# Reshaping a minibinder against a DUF1905 protein

The target is a bacterial protein containing DUF1905, a domain of unknown function. The sequence used here may be only part of the protein.

The binding site has two patches. One is largely helical, presenting Tyr127 and His130 among the basic residues Arg126, Lys132, Arg139 and Arg143. The other lies around Val13, Asn14 and Tyr63.

Target sequence: MHRFSAVIKIIGVNPYVHVPEDVLKAVYKQAGKDRGKIPVQITIDGHAFPQTLIKYSGDWRLYLNTPMRKAAGKEVGDTAIFEIAYDAVSREIPMHPKFKTALTKNKEAETVFEGLRPSLKQEIVRYLSHLKTEESLERNVVRAINFLLGKERFIGRDKP

Starting binder, 91 residues: GRSKAEIERRANKVLDEVLAELYRIKYRREARGLPTMFSEEELYKVVKKYFEKARLSKEEMKLFFEKMGLEVGDIVYDRVLEAVRERLLNQ

The predicted pose of the binder on its target:
């Protein structure tokens, strides 16, 4: 992990920090790249998050989403201590237990789901994982099952 | 008018469509290391599209915003959500 201190700034609605050039170069060396996007693991005052690093000419920014700032108890204008390293680990999101249960109870839907291309499986799993209320989750688990059965649009798609 | 159940069903349908689009955009941005907070104009554009498609009543719009506020705190600031709500309810 490469460590640096930075003040949290904002552009438009988007909080970020500048990544020091020496840290940026070290992370690209870890990844074996000289440009483009790199998956990284970061910590903000000891709180760990996955992130993607991309090298921009002129300005090196690490954007900070709301969960990152809330976990660290940090706001725009605050200084935080960051650690960053190349992250070779797969970014698979675990299936929500209620969706797993619903698939177990509907063999036809489960068969369809298991036959989907990996990226579409991930779209479904990821979308359900971020719903914040039980009402929305339960409704959307039903919608996901109906989508797999060909009965309903879901996640902007007409059919699986 | 519509029953309470139908008002809620219509608000929920639009909520589900809006959330799906916003989180799809968020994940595409995240994969590229791009910022994930929605501006007022970005959010307004998405919400207005689905409100017009569904032709929601003001009562359905109010219920939509109440529910949306419980879901989007990680990608929309409260002040931005309120600004979009004001623009759409006052049209």
């Amino acid at each position: 992990m490469h460590r640096f201190s930075a003040v949290i700034k904002i552009i438009g609605v988007n909080p970020y920090v500048h990544v020091p050039e020496d840290v940026l170069k070290a992370v690209y060396k870890q990844a074996g790249k000289d440009r483009g996007k790199i998956p990284v693991q970061i910590t903000i005052d000891g709180h760990a998050f996955p992130q993607t690093l991309i090298k921009y000419s002129g300005d090196w920014r690490l954007y900070l989403n709301t969960p990152m700032r809330k976990a660290a108890g940090k706001e725009v204008g605050d200084t935080a201590i960051f650690e960053i390293a190349y992250d070779a680990v797969s970014r698979e999101i675990p299936m929500h237990p209620k969706f797993k249960t619903a698939l177990t109870k509907n063999k036809e839907a489960e068969t369809v789901f298991e036959g989907l291309r990996p990226s579409l499986k991930q779209e479904i799993v990821r979308y359900l994982s971020h719903l914040k209320t039980e009402e929305s989750l339960e409704r959307n688990v039903v919608r996901a099952i109906n989508f797999l059965l060909g009965k309903e649009r879901f996640i902007g798609r007409d059919k699986p | 008018g519509r029953s309470k159940a139908e008002i809620e069903r219509r608000a929920n349908k639009v909520l589900d469509e809006v959330l799906a689009e916003l989180y799809r955009i968020k994940y595409r941005r995240e994969a590229r290391g791009l910022p994930t907070m929605f501006s007022e104009e970005e959010l307004y554009k998405v919400v207005k599209k689905y409100f017009e498609k569904a032709r929601l009543s003001k009562e359905e719009m109010k219920l939509f915003f109440e529910k949306m506020g419980l879901e989007v705190g990680d990608i929309v600031y409260d002040r931005v959500l309120e600004a979009v709500r004001e623009r759409l309810l006052n049209q």

All structures and binding effects here come from prediction, not laboratory measurement. Each design modifies the current lead, initially the starting binder, and is judged against it.

## Design 1

The replacements are p.Leu19Phe and p.Ser39Glu. Leu19, in the binder's first helix, rests against target Tyr127, while loop residue Ser39 grazes target Val13.

The predicted verdict is sharply reduced binding. Glu39 gains contact with Val13, but Phe19 only brushes target Tyr127 and Leu131. The rigid ring may fit less well than leucine, or an acid may suit the nonpolar valine poorly.

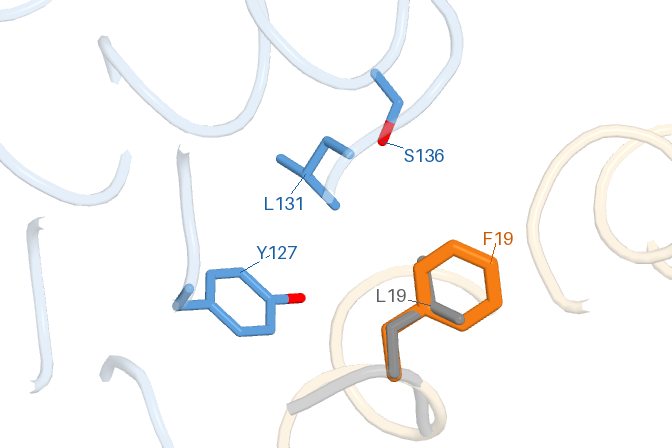
The p.Leu19Phe site with target Tyr127, Leu131 and Ser136; close-ups show old side chains in gray, new ones in orange and target residues in blue. Throughout, dashed lines are the polar contacts of just the one model drawn; some don't hold up in repeat predictions, and the text doesn't count them.

## Design 2

Next come p.Glu8Arg and p.Tyr23Lys, both in helix 1. Glu8 sits near the like-charged target Glu135. Tyr23 lies against target Tyr127 and His130 and hydrogen-bonds to Lys132.

In their presence, predicted binding appears greatly diminished, and no reliable bound arrangement emerges. Lysine plausibly hurts by removing an aromatic surface and bringing positive charge toward a basic patch, though Arg8 may contribute.

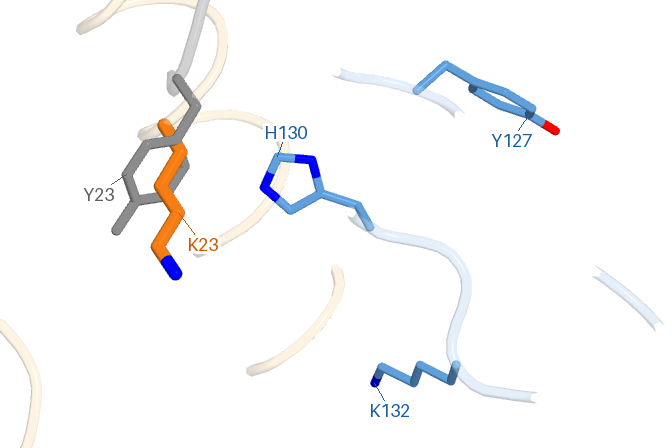
The p.Tyr23Lys site with target Tyr127, His130 and Lys132.

## Design 3

This design combines p.Asp16Tyr, p.Gly33Arg, p.Pro35Trp and p.Gly73Ser. Asp16, in helix 1, forms salt bridges with target Arg139 and Arg143 and a hydrogen bond with Asn140. In the loops, Pro35 meets target Asn14 and Tyr63, while both glycines merely skim the target.

The modelled effect on binding is a large reduction, with the binder's placement left uncertain. Losing the aspartate's charge is a reasonable suspect, but exchanging glycines and a proline could also reshape the loops.

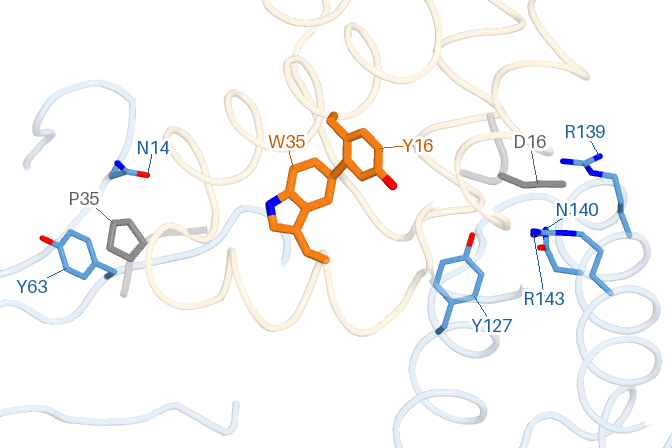
The p.Asp16Tyr and p.Pro35Trp sites, overlaid on the earlier pose, with target Asn14, Tyr63, Arg139, Asn140 and Arg143.

## Design 4

Here the replacements are p.Tyr27Glu and p.Leu34Glu. Tyr27, in helix 1, leans on target Arg126 and His130, hydrogen-bonding to the latter. Loop residue Leu34 lightly touches target Tyr56 and Tyr63.

In the model, the pair makes the binder stickier toward the target. Glu27 keeps the His130 hydrogen bond, binder Lys26 settles against that histidine, and Glu34 grazes target Ile54. Extra negative charge probably suits this basic surface, although neither replacement is tested alone. This becomes the current lead.

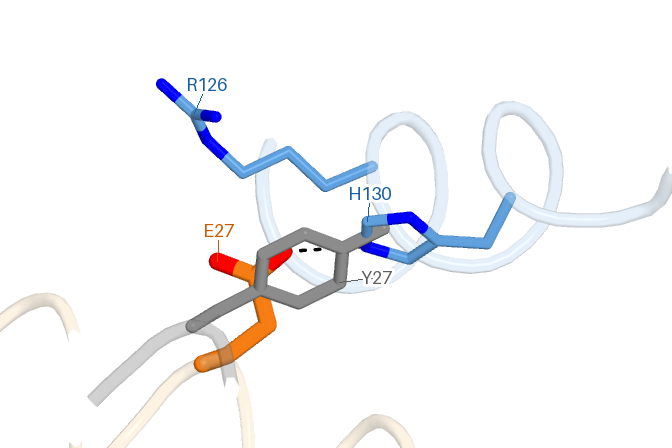
The p.Tyr27Glu site with target Arg126 and His130.

## Design 5

The next pair is p.Ala20Tyr and p.Met37Gln. Ala20, in helix 1, contacts target Tyr127. Binder Met37, in a loop, touches target Val13 and uses its backbone to hydrogen-bond with Asn14.

These may leave the binder about as potent as the current lead, by prediction. Tyr20 reaches target Glu123 and Ile155, and Gln37 contacts Val13 and Asn14. However, binder Tyr23 and Glu27 lose hydrogen bonds, so gains and losses perhaps cancel. Neither replacement is kept.

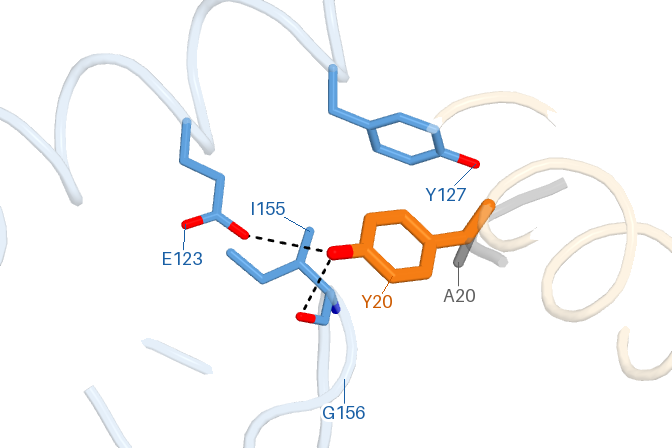
The p.Ala20Tyr site with target Glu123, Tyr127, Ile155 and Gly156.

## Design 6

Now p.Tyr23Phe joins p.Ala54Gly. Tyr23 carries the hydroxyl that can bond to target Lys132, while Ala54, in helix 2, has no lasting target contact.

The computed verdict is reduced binding. Phe23 fits against target Arg126, Tyr127 and His130, but the Lys132 bond goes, as do the contacts of binder Lys26 and Glu27 with His130. Those losses could matter in this setting, or glycine may destabilize helix 2.

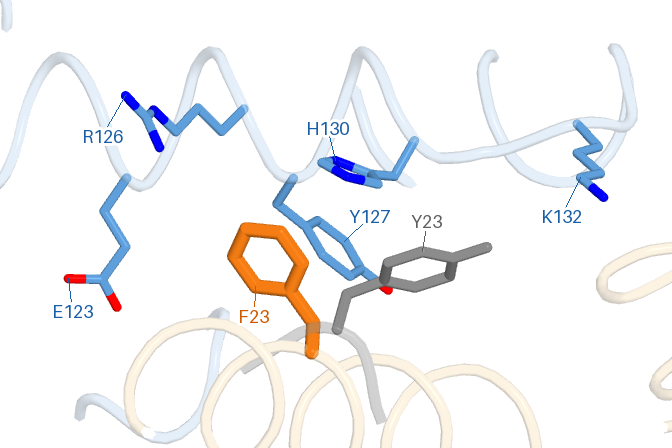
The p.Tyr23Phe site with target Glu123, Arg126, Tyr127, His130 and Lys132.

## Design 7

This design tries p.Asp16Leu and p.Met37Phe. Asp16 engages target Arg139, Asn140 and Arg143, and binder Met37 meets target Val13 and Asn14.

With these replacements, modelled binding appears severely diminished, and the binder finds no convincing position. Leucine resembles aspartate in shape but cannot pair with arginine, which may explain the loss. Phe37 cannot be excluded as a cause.

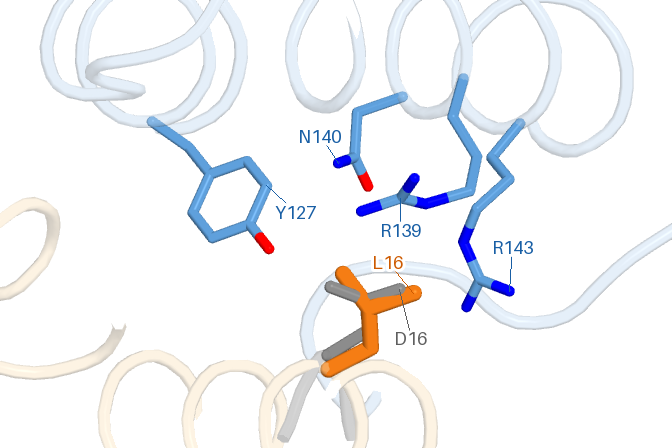
The p.Asp16Leu site with target Tyr127, Arg139, Asn140 and Arg143.

## Design 8

Both p.Glu8His and p.Lys67Asn concern target Glu135. Binder Glu8 places a like charge nearby, whereas Lys67, in helix 3, forms a salt bridge with it.

The predicted effect on binding is roughly neutral. Neither new residue holds a target contact. Removing a repulsion may offset removing an attraction, or both may be minor. The current lead stays.

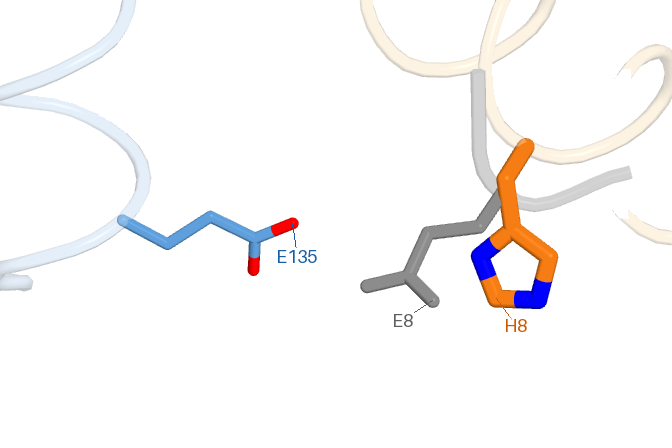
The p.Glu8His site with target Glu135.

## Design 9

This design brings together p.Ala20Tyr, p.Tyr23Phe, p.Met37Tyr and p.Tyr77Asp. Ala20 and Tyr23 share target Tyr127, and binder Met37 contacts target Val13 and Asn14. Loop residue Tyr77 lies against target Val13 and Pro15, hydrogen-bonding to the valine's backbone.

The combination renders the modelled binder stickier toward the target. Tyr20 packs against target Tyr127 and Ile155 and hydrogen-bonds to Glu123 and the Ile155 backbone. Phe23 covers target Arg126, Tyr127 and His130. Tyr37 reaches target Tyr63 and Asn65, while Asp77 forms a salt bridge with target Arg69.

Broader aromatic packing and a new charge pair probably help. Tyr20 and Phe23 brought no gain with their earlier partners, so context may matter, and no single replacement earns the credit. All four enter the current lead.

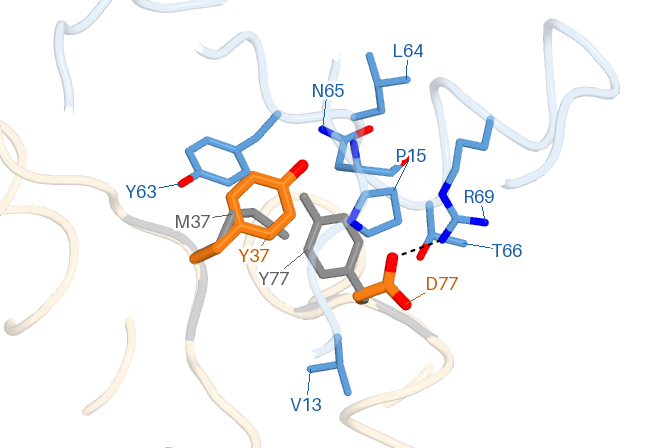
The p.Tyr77Asp and p.Met37Tyr sites, with the old binder overlaid on the new pose, near target Val13, Pro15, Tyr63, Asn65 and Arg69.

## Design 10

The replacements are p.Arg32Lys and p.Tyr37Gln. Arg32, in helix 1, makes no persistent target contact. Binder Tyr37 rests on target Tyr63 and Asn65 and hydrogen-bonds to the latter's backbone.

The prediction suggests a binder about equally potent at binding the target. Both new residues only skim the surface, and binder Gly73, Asp77 and Val80 lose contacts. The contacts do not explain this tolerance, but the ring at 37 seems dispensable. The current lead is retained.

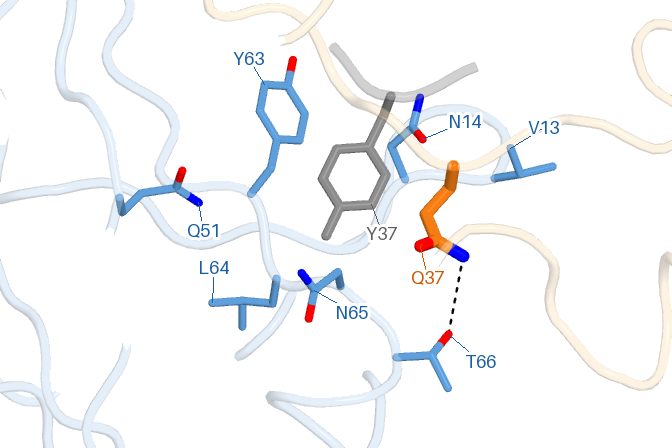
The p.Tyr37Gln site with target Val13, Asn14, Tyr63, Asn65 and Thr66.

## Design 11

Next are p.Glu27Ser and p.Glu71Trp. In the current lead, Glu27 forms a salt bridge with target Arg126. Glu71, in helix 3, hydrogen-bonds to target Thr133, Ser136 and the Lys132 backbone.

The modelled verdict is much weaker binding. The binder docks differently, with Ser27 near target Glu123 and Arg157 and Trp71 against His130. Removing both acids probably releases the polar contacts that set its orientation.

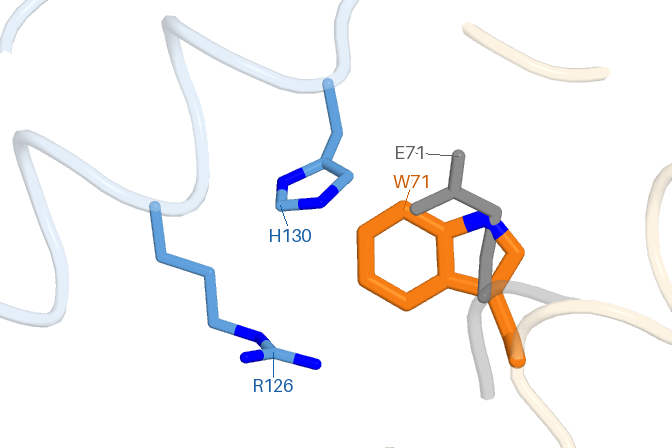
The p.Glu71Trp site, with the old binder overlaid on the new pose, near target Arg126 and His130.

## Design 12

Helix 3 receives p.Lys67Ile and p.Glu71Asp. Lys67 pairs with target Glu135, and Glu71 nestles against target Lys132 and Thr133 while reaching Ser136.

In their presence, computed binding appears greatly diminished. Ile67 makes no stable contact. Asp71 still hydrogen-bonds to Lys132 and Thr133 but loses the packing and the Ser136 bond. Since design 8 tolerated losing Lys67, the shorter acid is the likelier cause, though it is not isolated.

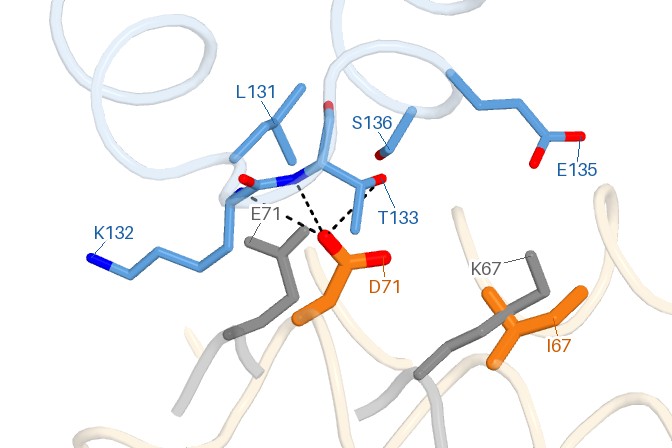
The p.Glu71Asp and p.Lys67Ile sites with target Lys132, Thr133, Glu135 and Ser136.

## Design 13

This design pairs p.Glu30Tyr with p.Lys67Gln. The backbone of Glu30, in helix 1, hydrogen-bonds to target Lys37, while binder Lys67 bridges to target Glu135.

The expected effect on binding is a reduction. Tyr30 keeps the backbone bond and adds contact with target Thr52, but Gln67 scarcely reaches Glu135. Giving up an acid near the target's lysine, along with the salt bridge, may outweigh the added packing.

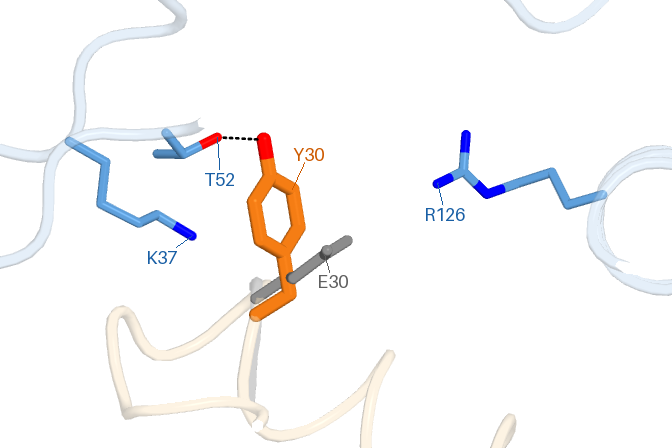
The p.Glu30Tyr site with target Lys37, Thr52 and Arg126.

## Design 14

Helix 1 takes p.Phe23Leu and p.Ala31Met. Phe23 spans target Arg126, Tyr127 and His130, and Ala31 just brushes target Lys37.

In the model, these make the binder far less sticky toward the target. Leu23 retains Tyr127 and His130 but misses Arg126, while Met31 remains peripheral. The site probably prefers a flat aromatic ring to a branched chain, although Met31 may share responsibility.

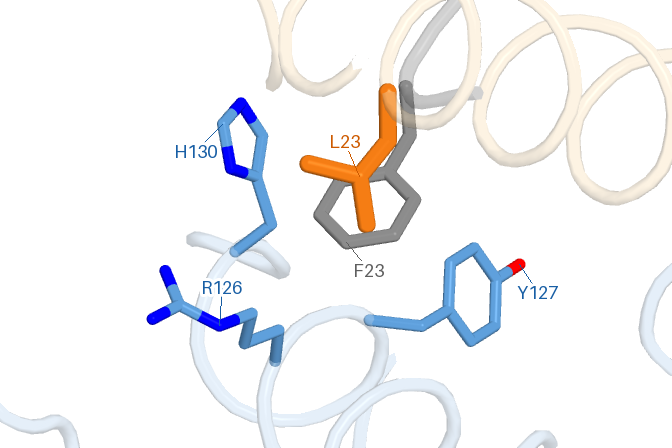
The p.Phe23Leu site with target Arg126, Tyr127 and His130.

## Design 15

The replacements are p.Leu15His, p.Asp16Asn, p.Lys67Arg and p.Glu71Arg. Leu15, in helix 1, grazes target Ser136 and Arg139. Asp16 holds target Arg139 and Arg143, Lys67 pairs with target Glu135, and Glu71 grips the target around Thr133.

The set is predicted to leave the binder far less potent, with no dependable docking arrangement. Neutralizing one acid and reversing another's charge likely clashes with this basic surface, but the individual effects cannot be separated.

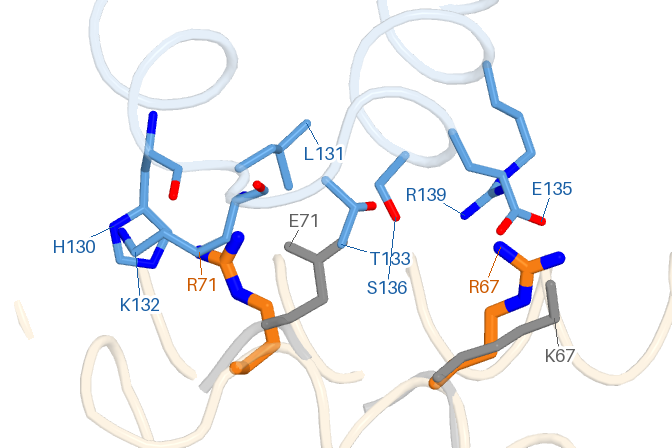
The p.Glu71Arg and p.Lys67Arg sites, overlaid on the earlier pose, with target Lys132, Thr133, Glu135, Ser136 and Arg139.

## Design 16

Here p.Asp16Ser accompanies p.Tyr37Ile. Asp16 bridges target Arg139 and Arg143, while binder Tyr37 contacts target Tyr63 and Asn65.

The predicted verdict is heavily reduced binding, without a trustworthy bound position. Serine is polar but uncharged. Because position 37 has accommodated methionine, tyrosine and glutamine, the missing aspartate is the stronger suspect.

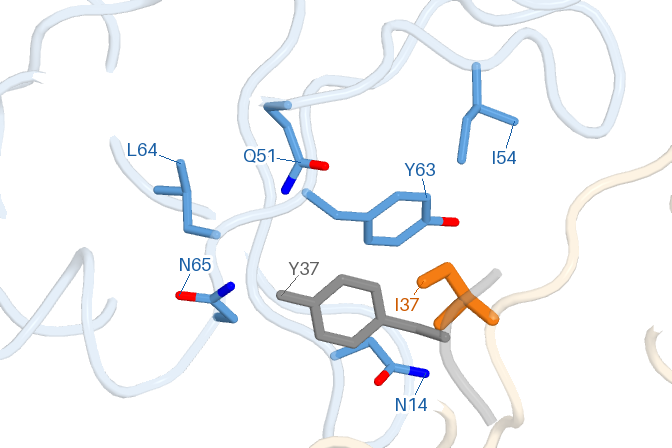
The p.Tyr37Ile site with target Asn14, Ile54, Tyr63 and Asn65.

## The best design

Design 9 is best overall, predicted to bind far better than the starting binder, with a confidently modelled interface. It carries p.Tyr27Glu and p.Leu34Glu from design 4, plus p.Ala20Tyr, p.Tyr23Phe, p.Met37Tyr and p.Tyr77Asp.

Final sequence: GRSKAEIERRANKVLDEVLYELFRIKERREARGEPTYFSEEELYKVVKKYFEKARLSKEEMKLFFEKMGLEVGDIVDDRVLEAVRERLLNQ

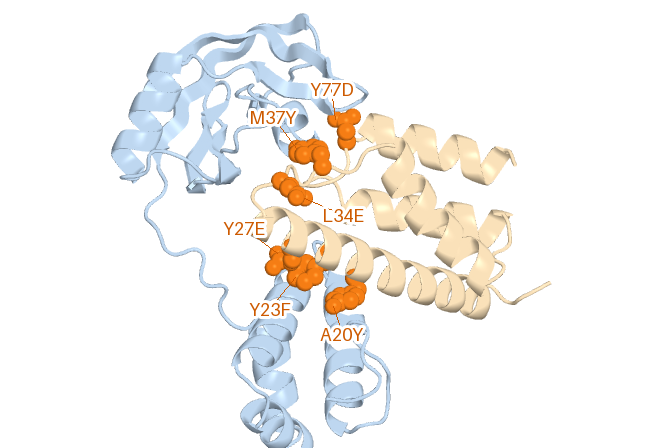
The final complex, with the target pale blue, the binder pale orange and side chains differing from the start as orange spheres.

## What this target wants

The predictions favor aromatic packing surrounded by well-placed acids, with the caveat that replacements were always tested in groups.

They most consistently favor aspartate at binder position 16, facing target Arg139 and Arg143, and glutamate at 71, long enough to reach target Thr133 and Ser136. Position 23 suits phenylalanine or tyrosine against target Tyr127 and His130. The best model also uses leucine at 19, tyrosine at 20, glutamate at 27 for target Arg126, and aspartate at 77 for target Arg69. Binder position 37 appears more forgiving, as do 8 and 67 when changed together.

The predictions argue against removing the charge at 16, shortening or swapping the acid at 71, losing the ring at 23, and bringing positive charge toward the target's basic patch.